# Mutating a minibinder against a probable molybdenum cofactor guanylyltransferase

The target was a probable bacterial molybdenum cofactor guanylyltransferase.

Target sequence: MRARRAAILAGGLSRRMGLPKAGIRLLGRPMIAYPLAAAAAAGLEALVVAKKDTLLPDVGAEVLREAEDAVHPLAGIVTALEHTGEPLVILACDVPLVPPGLVAELAERTAPLVVPADPRPQPLVARWDAALLDRLRPALKTGAPLVRLVAELGAEAIAGEELRRFGDPGEIFFNVNDEAGLARAAKLLVPQAGTSSTRAL

Starting binder, an 80-residue minibinder: MSWKEELEELAEELDNNDFPGASDKEFLEVFRRFILLLANQPIEEVPKKFYKVLDKYLDRFEEAVAKEDEEDDDDRRRRR

Predicted structure:
Amino acid sequence: MRARRAAILAGGLSRRMGLPKAGIRLLGRPMIAYPLAAAAAAGLEALVVAKKDTLLPDVGAEVLREAEDAVHPLAGIVTALEHTGEPLVILACDVPLVPPGLVAELAERTAPLVVPADPRPQPLVARWDAALLDRLRPALKTGAPLVRLVAELGAEAIAGEELRRFGDPGEIFFNVNDEAGLARAAKLLVPQAGTSSTRAL
Amino acid sequence: MSWKEELEELAEELDNNDFPGASDKEFLEVFRRFILLLANQPIEEVPKKFYKVLDKYLDRFEEAVAKEDEEDDDDRRRRR
Repeated sequence: MRARRAAILAGGLSRRMGLPKAGIRLLGRPMIAYPLAAAAAAGLEALVVAKKDTLLPDVGAEVLREAEDAVHPLAGIVTALEHTGEPLVILACDVPLVPPGLVAELAERTAPLVVPADPRPQPLVARWDAALLDRLRPALKTGAPLVRLVAELGAEAIAGEELRRFGDPGEIFFNVNDEAGLARAAKLLVPQAGTSSTRAL
Repeated sequence: MSWKEELEELAEELDNNDFPGASDKEFLEVFRRFILLLANQPIEEVPKKFYKVLDKYLDRFEEAVAKEDEEDDDDRRRRR
């Protein structure tokens, strides 16, 4: 069954910047706007999962609040899957460079859990099916690390050339969690040095 | 002071600290202010020269952050 929705996980604060990650601006846009735009470009309806007290920018999408302020990102995944009863593309809010093509590919897959890897799995940019809930709820109680959990669940991988077709994995899955990450992401979003500043802009 | 004028001042401070033996601490403080201000602006409103400043100093900034993180980790291990 094709996923029709994406759930963006908006939890957490930048430790160095002391701000909600979802609202940190990258080139004038809130960080969360990037995965929201990728979902929209992939033809998916988006919802946002936030912790109880996280301040959000205006997201223009349905917002779900977690019942508890659990640190583990599996809590947000379970919240979204319980709410929808559907397969979802899960997107962390701090990966602004995920391309719409990869989001669309994750949505089209039919395996219950589909995770990009090169070679490190990326469970917060992945397809998760509501059919997994009976296995996810016990894992949430024990606090199992996500990388271990996706392996135990038998995740289907998108890897190698199949993954690199969407771009450089080091760029695609780049996390923004401090000023260094913000600077690198800004550089990657502005045209490369080999492209004149007069090009297309 | 406008944000463009503030970016100009921060860029000048970065250039004034661009010499052998310059303090990483001062550089880190100025660059953090620069990138937070720069990233807050729409890409099309930022004069292109500021993205050149970003390109010029980014490798040094990343290296200095990595050194700072290693020192913090060593301190935590000794205290625990």

All structures and binding outcomes here were predicted by computation, and none was measured.

## R32K, I35E and E68Q

With R32K, I35E and E68Q, predicted association with the target was strongly disfavored relative to the parent, the starting binder. The variant could not be placed reliably. Binder I35 had rested against target E179 and A183, so glutamate plausibly brought repulsion where a hydrophobic side chain had fitted. However, binder R32, beside target E179 and R16, changed too, as did E68, which had no stable contact.

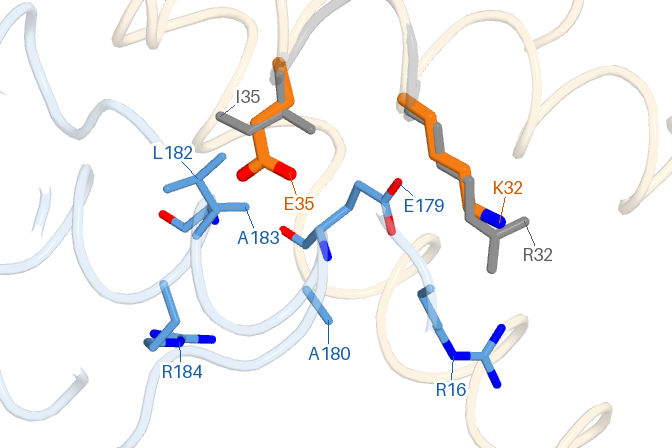
I35E and R32K laid onto the parent's pose near target R16, E179 and A183, with old side chains gray, new ones orange and target residues blue. Dashes in these pictures mark polar contacts in a single prediction; a bond that most other predictions lack is treated as absent in the text.

## Q41H, I43L and F61Q

Carrying Q41H, I43L and F61Q, the binder was greatly impaired in predicted binding. Its position became uncertain. In the parent's loop, Q41 had made a backbone hydrogen bond to target G28, and I43 had lain against target L27 and V190. In helix 3, F61 had covered target E179 and A180. Any of these changes could have been responsible.

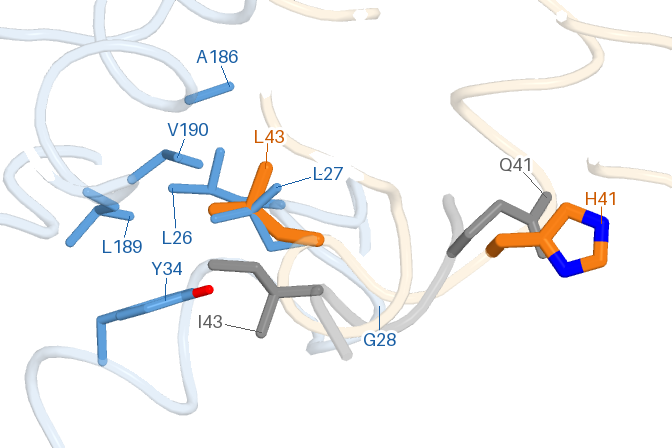
I43L and Q41H laid onto the parent's pose near target L27, G28 and V190.

## E62W

Taken alone, E62W was predicted to make binding much weaker. Binder E62 had formed a salt bridge with target R184, and the variant found no dependable placement. Tryptophan is bulky and uncharged, so either crowding or the lost charge pair could explain this.

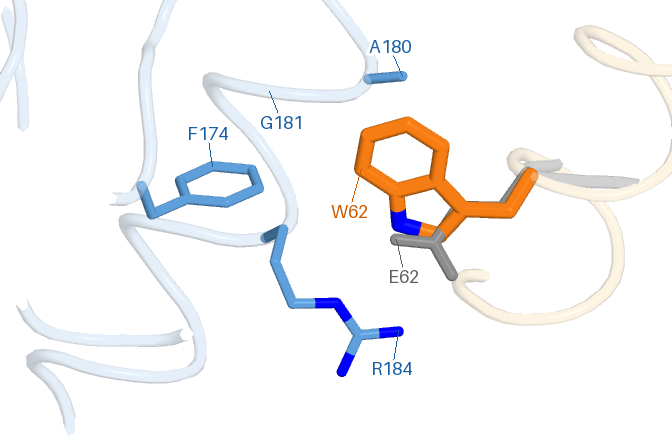
E62W laid onto the parent's pose near target A180 and R184.

## F61L

With F61L, predicted affinity decreased. The binder's aromatic ring had lain across target E179 and A180, whereas the leucine variant had no well-defined binding mode. Leucine is also hydrophobic, which suggests that the ring's breadth or flatness mattered.

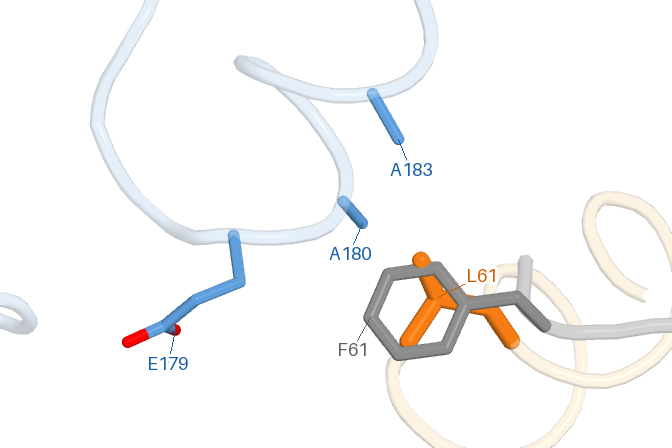
F61L near target E179, A180 and A183.

## N40Q

In silico, N40Q raised affinity greatly, and this variant became the parent. Binder N40 had grazed target R25 and G28, and the longer glutamine also brushed L19. Meanwhile, binder D59 lost its salt bridge with target R184. These modest changes did not explain so large a gain.

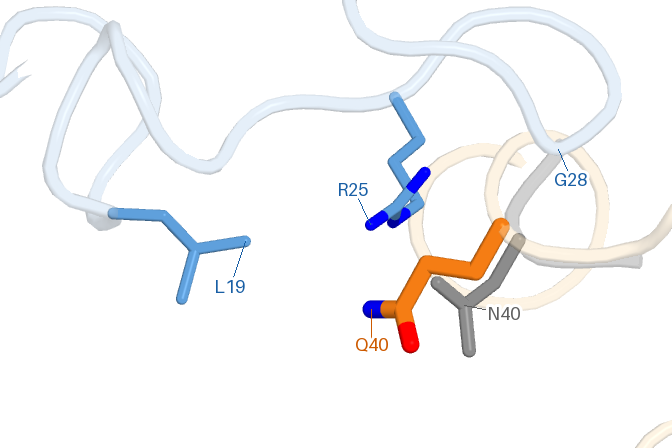
N40Q near target L19, R25 and G28.

## L36F

For the binder carrying L36F, modelled association was on par with the parent, and the mutation was not kept. Leucine had leaned on target E179, while phenylalanine met target M17 and L19 instead. The new hydrophobic contacts may simply have compensated for the old one.

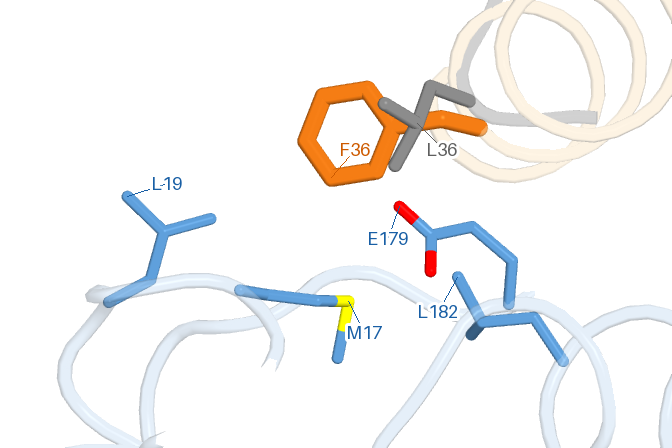
L36F near target M17, L19 and E179.

## I35L

Carrying I35L, the binder was severely impaired in predicted binding. Leucine touched the same target residues as isoleucine: E179, L182 and A183. Nearby, however, binder F31 lost contact with target A183, and binder L36 with target E179. Moving the side chain's branch point may have disturbed the fit of helix 2. New salt bridges, from binder R32 and D59 to target E179 and R184 respectively, did not rescue the variant.

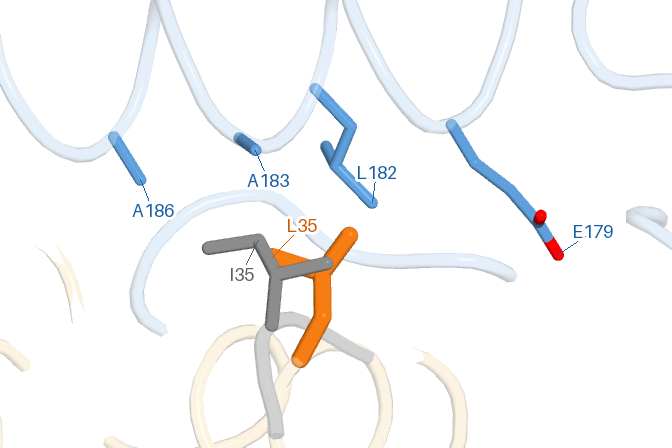
I35L near target E179, L182 and A183.

## I35P, L54V and E62D

Taken together, I35P, L54V and E62D were predicted to weaken binding sharply. No reliable arrangement emerged. Proline at binder position 35 could have distorted helix 2. Valine shortened the side chain that had reached target A183, A186 and K187, and aspartate shortened the partner of target R184. Their separate costs could not be told apart.

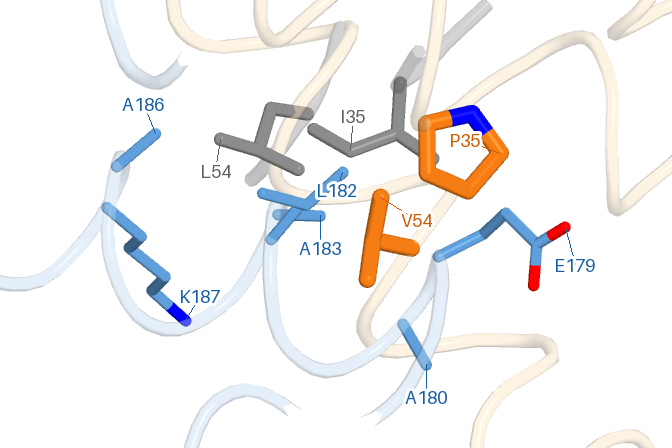
I35P and L54V near target E179, L182, A183, A186 and K187.

## L54E

With L54E, computed affinity fell steeply. Binder L54 had sat against target A183, A186 and K187, and the variant could not be docked with any certainty. Although glutamate can pair with lysine, the two alanines offered only nonpolar surface, where shielding a charge from water was probably costly.

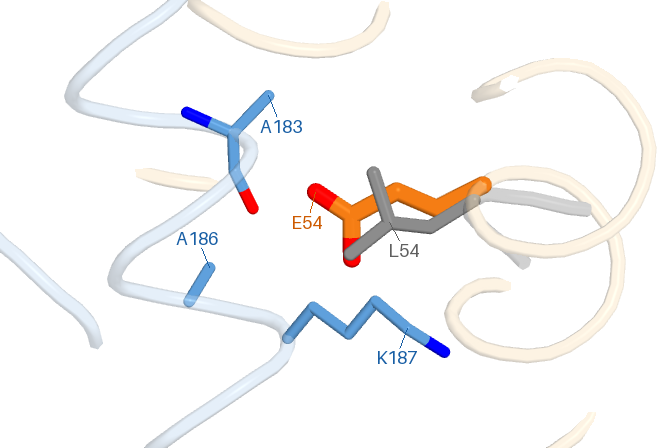
L54E laid onto the parent's pose near target A183, A186 and K187.

## L58Q

In silico, L58Q lowered affinity greatly. Binder L58 had nestled against target A183, R184 and K187, and the variant's placement was unresolved. Arginine and lysine have long hydrocarbon stems, so even this charged patch may have suited leucine better than a polar amide.

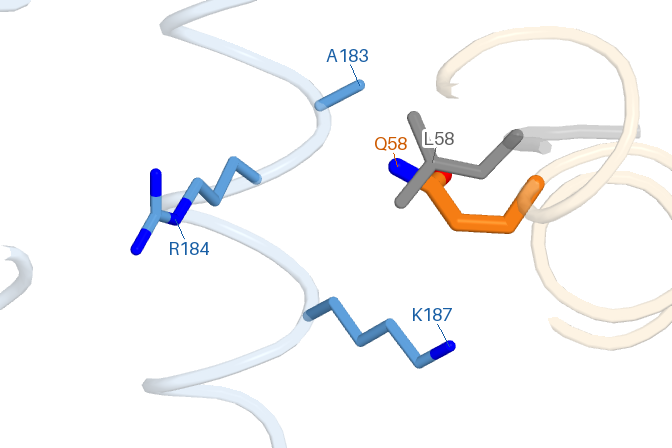
L58Q near target A183, R184 and K187.

## E62N

For the binder carrying E62N, predicted association was strongly disfavored relative to the parent. Asparagine could not reproduce the salt bridge to target R184, and no trustworthy complex emerged. With a small and a large neutral replacement both faring badly, glutamate's charge, perhaps together with its reach, seemed important.

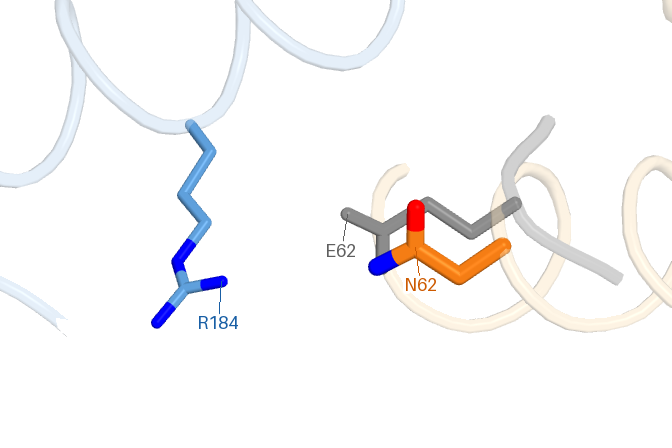
E62N near target R184.

## R32K, Q40E and D59A

Carrying R32K, Q40E and D59A, the binder was essentially unchanged in predicted binding, and the parent stayed. Lysine kept the contact with target E179, glutamate settled against target R25, and alanine gave up a faint contact with target R184. Unless their effects cancelled, all were tolerated, which made I35E a likelier cause than R32K of the first variant's decline.

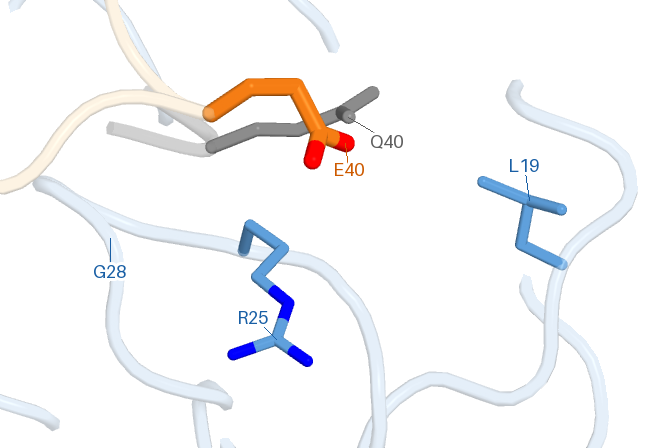
Q40E near target L19, R25 and G28.

## D69K

Taken alone, D69K was predicted to tighten binding, and it was carried forward alongside N40Q. Binder D69 had paired with target R16 in the starting design but had no lasting contact in this parent. Lysine formed a salt bridge with target D178, and binder D59 regained its bridge to target R184. The charge reversal probably helped by giving an acidic target residue a complementary partner.

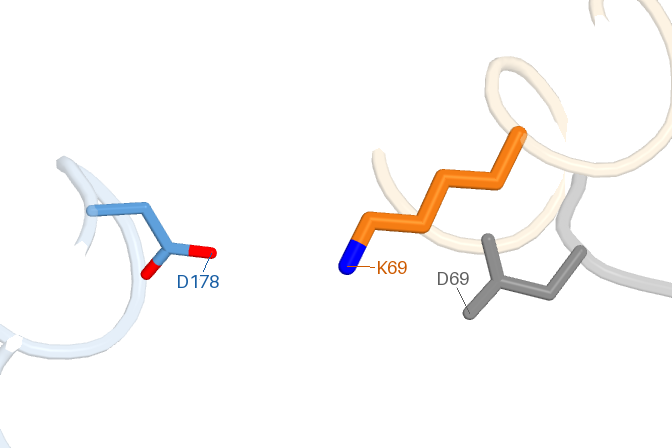
D69K near target D178.

## I43Q

With I43Q, predicted affinity decreased. Glutamine still touched target L27 and V190, as isoleucine had, but binder F31 lost contact with target A183. An amide was probably a poorer match for those two hydrophobic side chains, showing why the chemistry of a contact deserves as much attention as its presence.

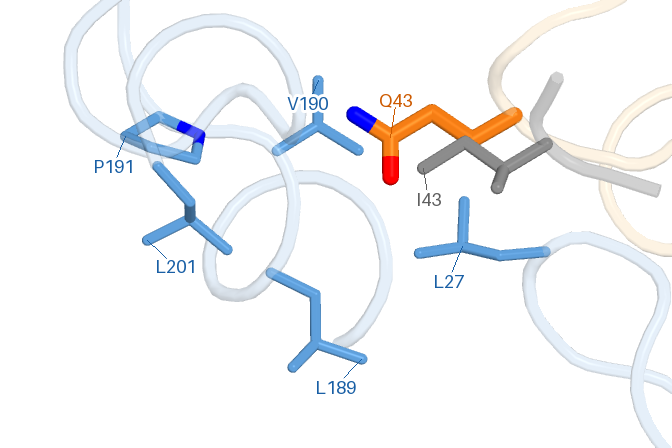
I43Q near target L27 and V190.

## L36I, Y51F and L54V

In silico, L36I, Y51F and L54V together lowered affinity. Binder I36 still met target E179, and F51 kept tyrosine's contacts with target L27 and V190. V54, however, only skimmed target A183 and K187 and no longer reached A186. The shorter side chain was a plausible cause, though it was not tested alone.

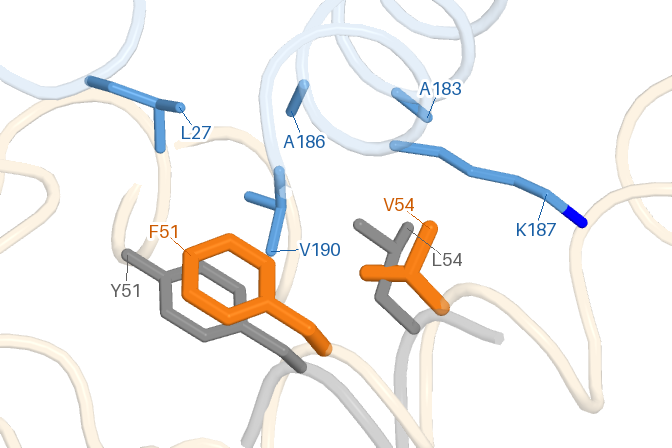
Y51F and L54V near target L27, A183, A186, K187 and V190.

## L36N, Q40L and Q41S

For the binder carrying L36N, Q40L and Q41S, modelled association was strongly disfavored relative to the parent. Its binding mode became unclear. Binder L36 had contacted target E179, Q40 had brushed target G23, I24, R25 and G28, and Q41 had hydrogen-bonded to target G28 through its backbone. Serine could in principle keep that bond, and the contacts did not single out a cause.

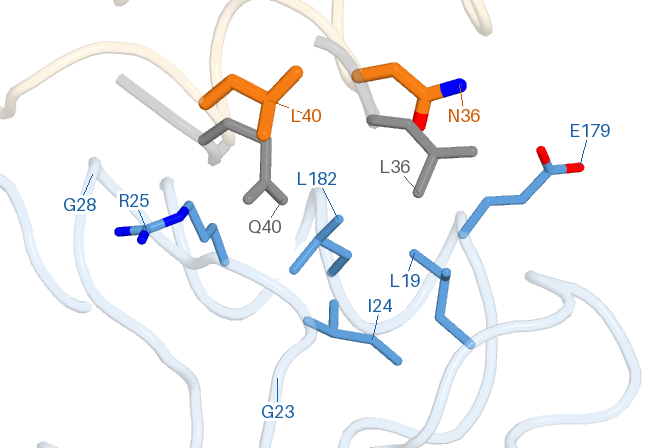
Q40L and L36N near target R25, G28 and E179.

## R32N, Q40E and K69I

Carrying R32N, Q40E and K69I, the binder was greatly impaired in predicted binding. N32 still touched target E179 and E40 lay against target R25, but I69 lost the salt bridge to target D178. Binder F61 and V65 gained contacts with target A183 and A180 respectively, without making up the loss. Since Q40E had appeared in a neutral variant, removing positive charges near target D178 and E179 was the likelier explanation.

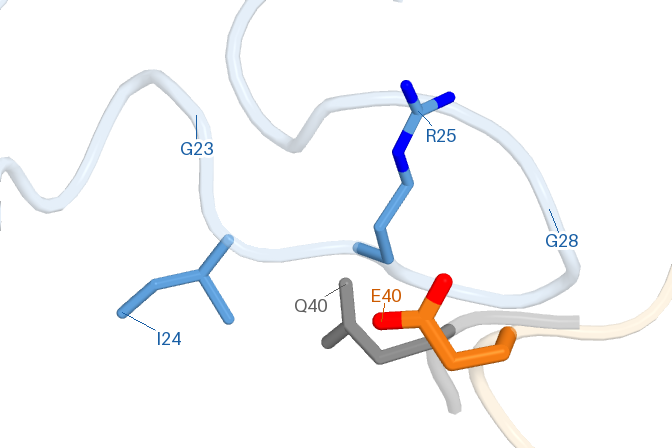
Q40E near target G23, I24, R25 and G28.

## A39L, Q40A and D55F

Taken together, A39L, Q40A and D55F were predicted to tighten binding, and all were kept. Binder L39 preserved the backbone hydrogen bonds to target L27 and G28 and extended its side-chain contact from target L182 to A186 as well. A40 only grazed target R25 and G28. F55 gave up aspartate's salt bridge with target K187 but lay against both K187 and V190.

Elsewhere, binder R32 gained a salt bridge with target E179, binder F31 left target A183, and binder L54 left target A183 and A186. Broader hydrophobic coverage may have driven the gain, but no single mutation could be credited.

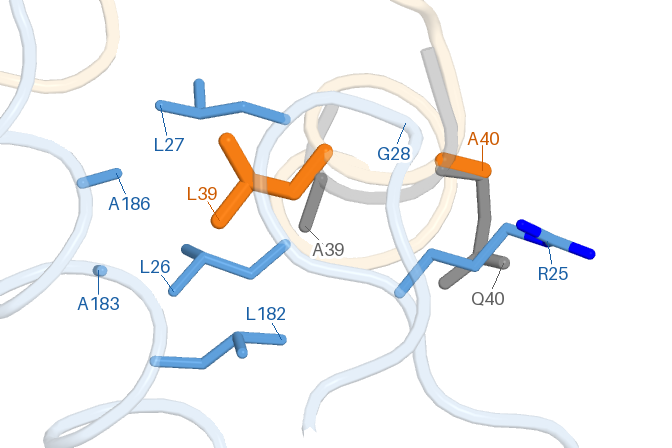
A39L and Q40A near target R25, L27, G28, L182 and A186.

## The final design

That last variant was the best overall, with a confidently modelled interface and far better predicted binding than the starting binder. It differed from the start by A39L, N40A, D55F and D69K.

Final sequence: MSWKEELEELAEELDNNDFPGASDKEFLEVFRRFILLLLAQPIEEVPKKFYKVLFKYLDRFEEAVAKEKEEDDDDRRRRR

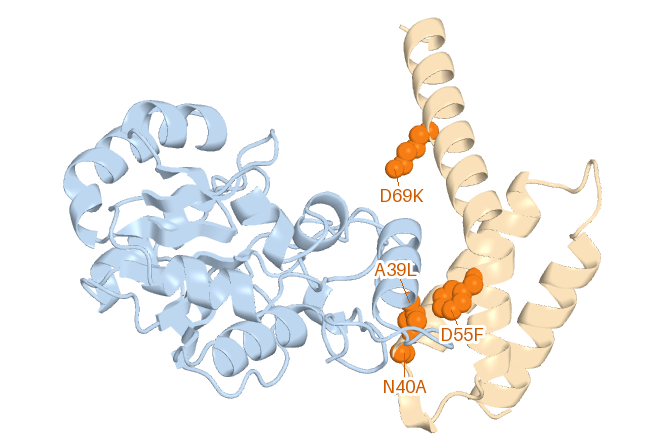
The whole final complex, with the target pale blue, the binder pale orange and side chains that differ from the start as orange spheres.

## What this target wants from a binder

The predictions favored well-fitted hydrophobic side chains along the target helix from E179 to K187. On the binder, that meant isoleucine at 35, leucine at 58 and phenylalanine at 61. Leucine was also preferred to glutamate at 54, although its contacts receded in the final design. Target L27 and V190 were covered by binder I43 and Y51, and the backbone at binder positions 39 and 41 hydrogen-bonded to the target loop at L27 and G28. L39 and F55 extended the nonpolar surface, but were supported only as part of a combination.

Around that core, the predictions favored complementary charges: binder glutamate at 62 for target R184, lysine at 69 for target D178 and, less certainly, a basic residue at 32 for target E179. The bridge from binder D59 came and went without tracking the outcome. Binder position 36 tolerated phenylalanine, and position 40 appeared to accept several side chains, although glutamine far outperformed asparagine.

The changes to avoid, according to the predictions, were polar or charged replacements in the hydrophobic core, loss of the charge at binder position 62, and even conservative swaps such as I35L and F61L, where shape seemed to matter as much as hydrophobicity.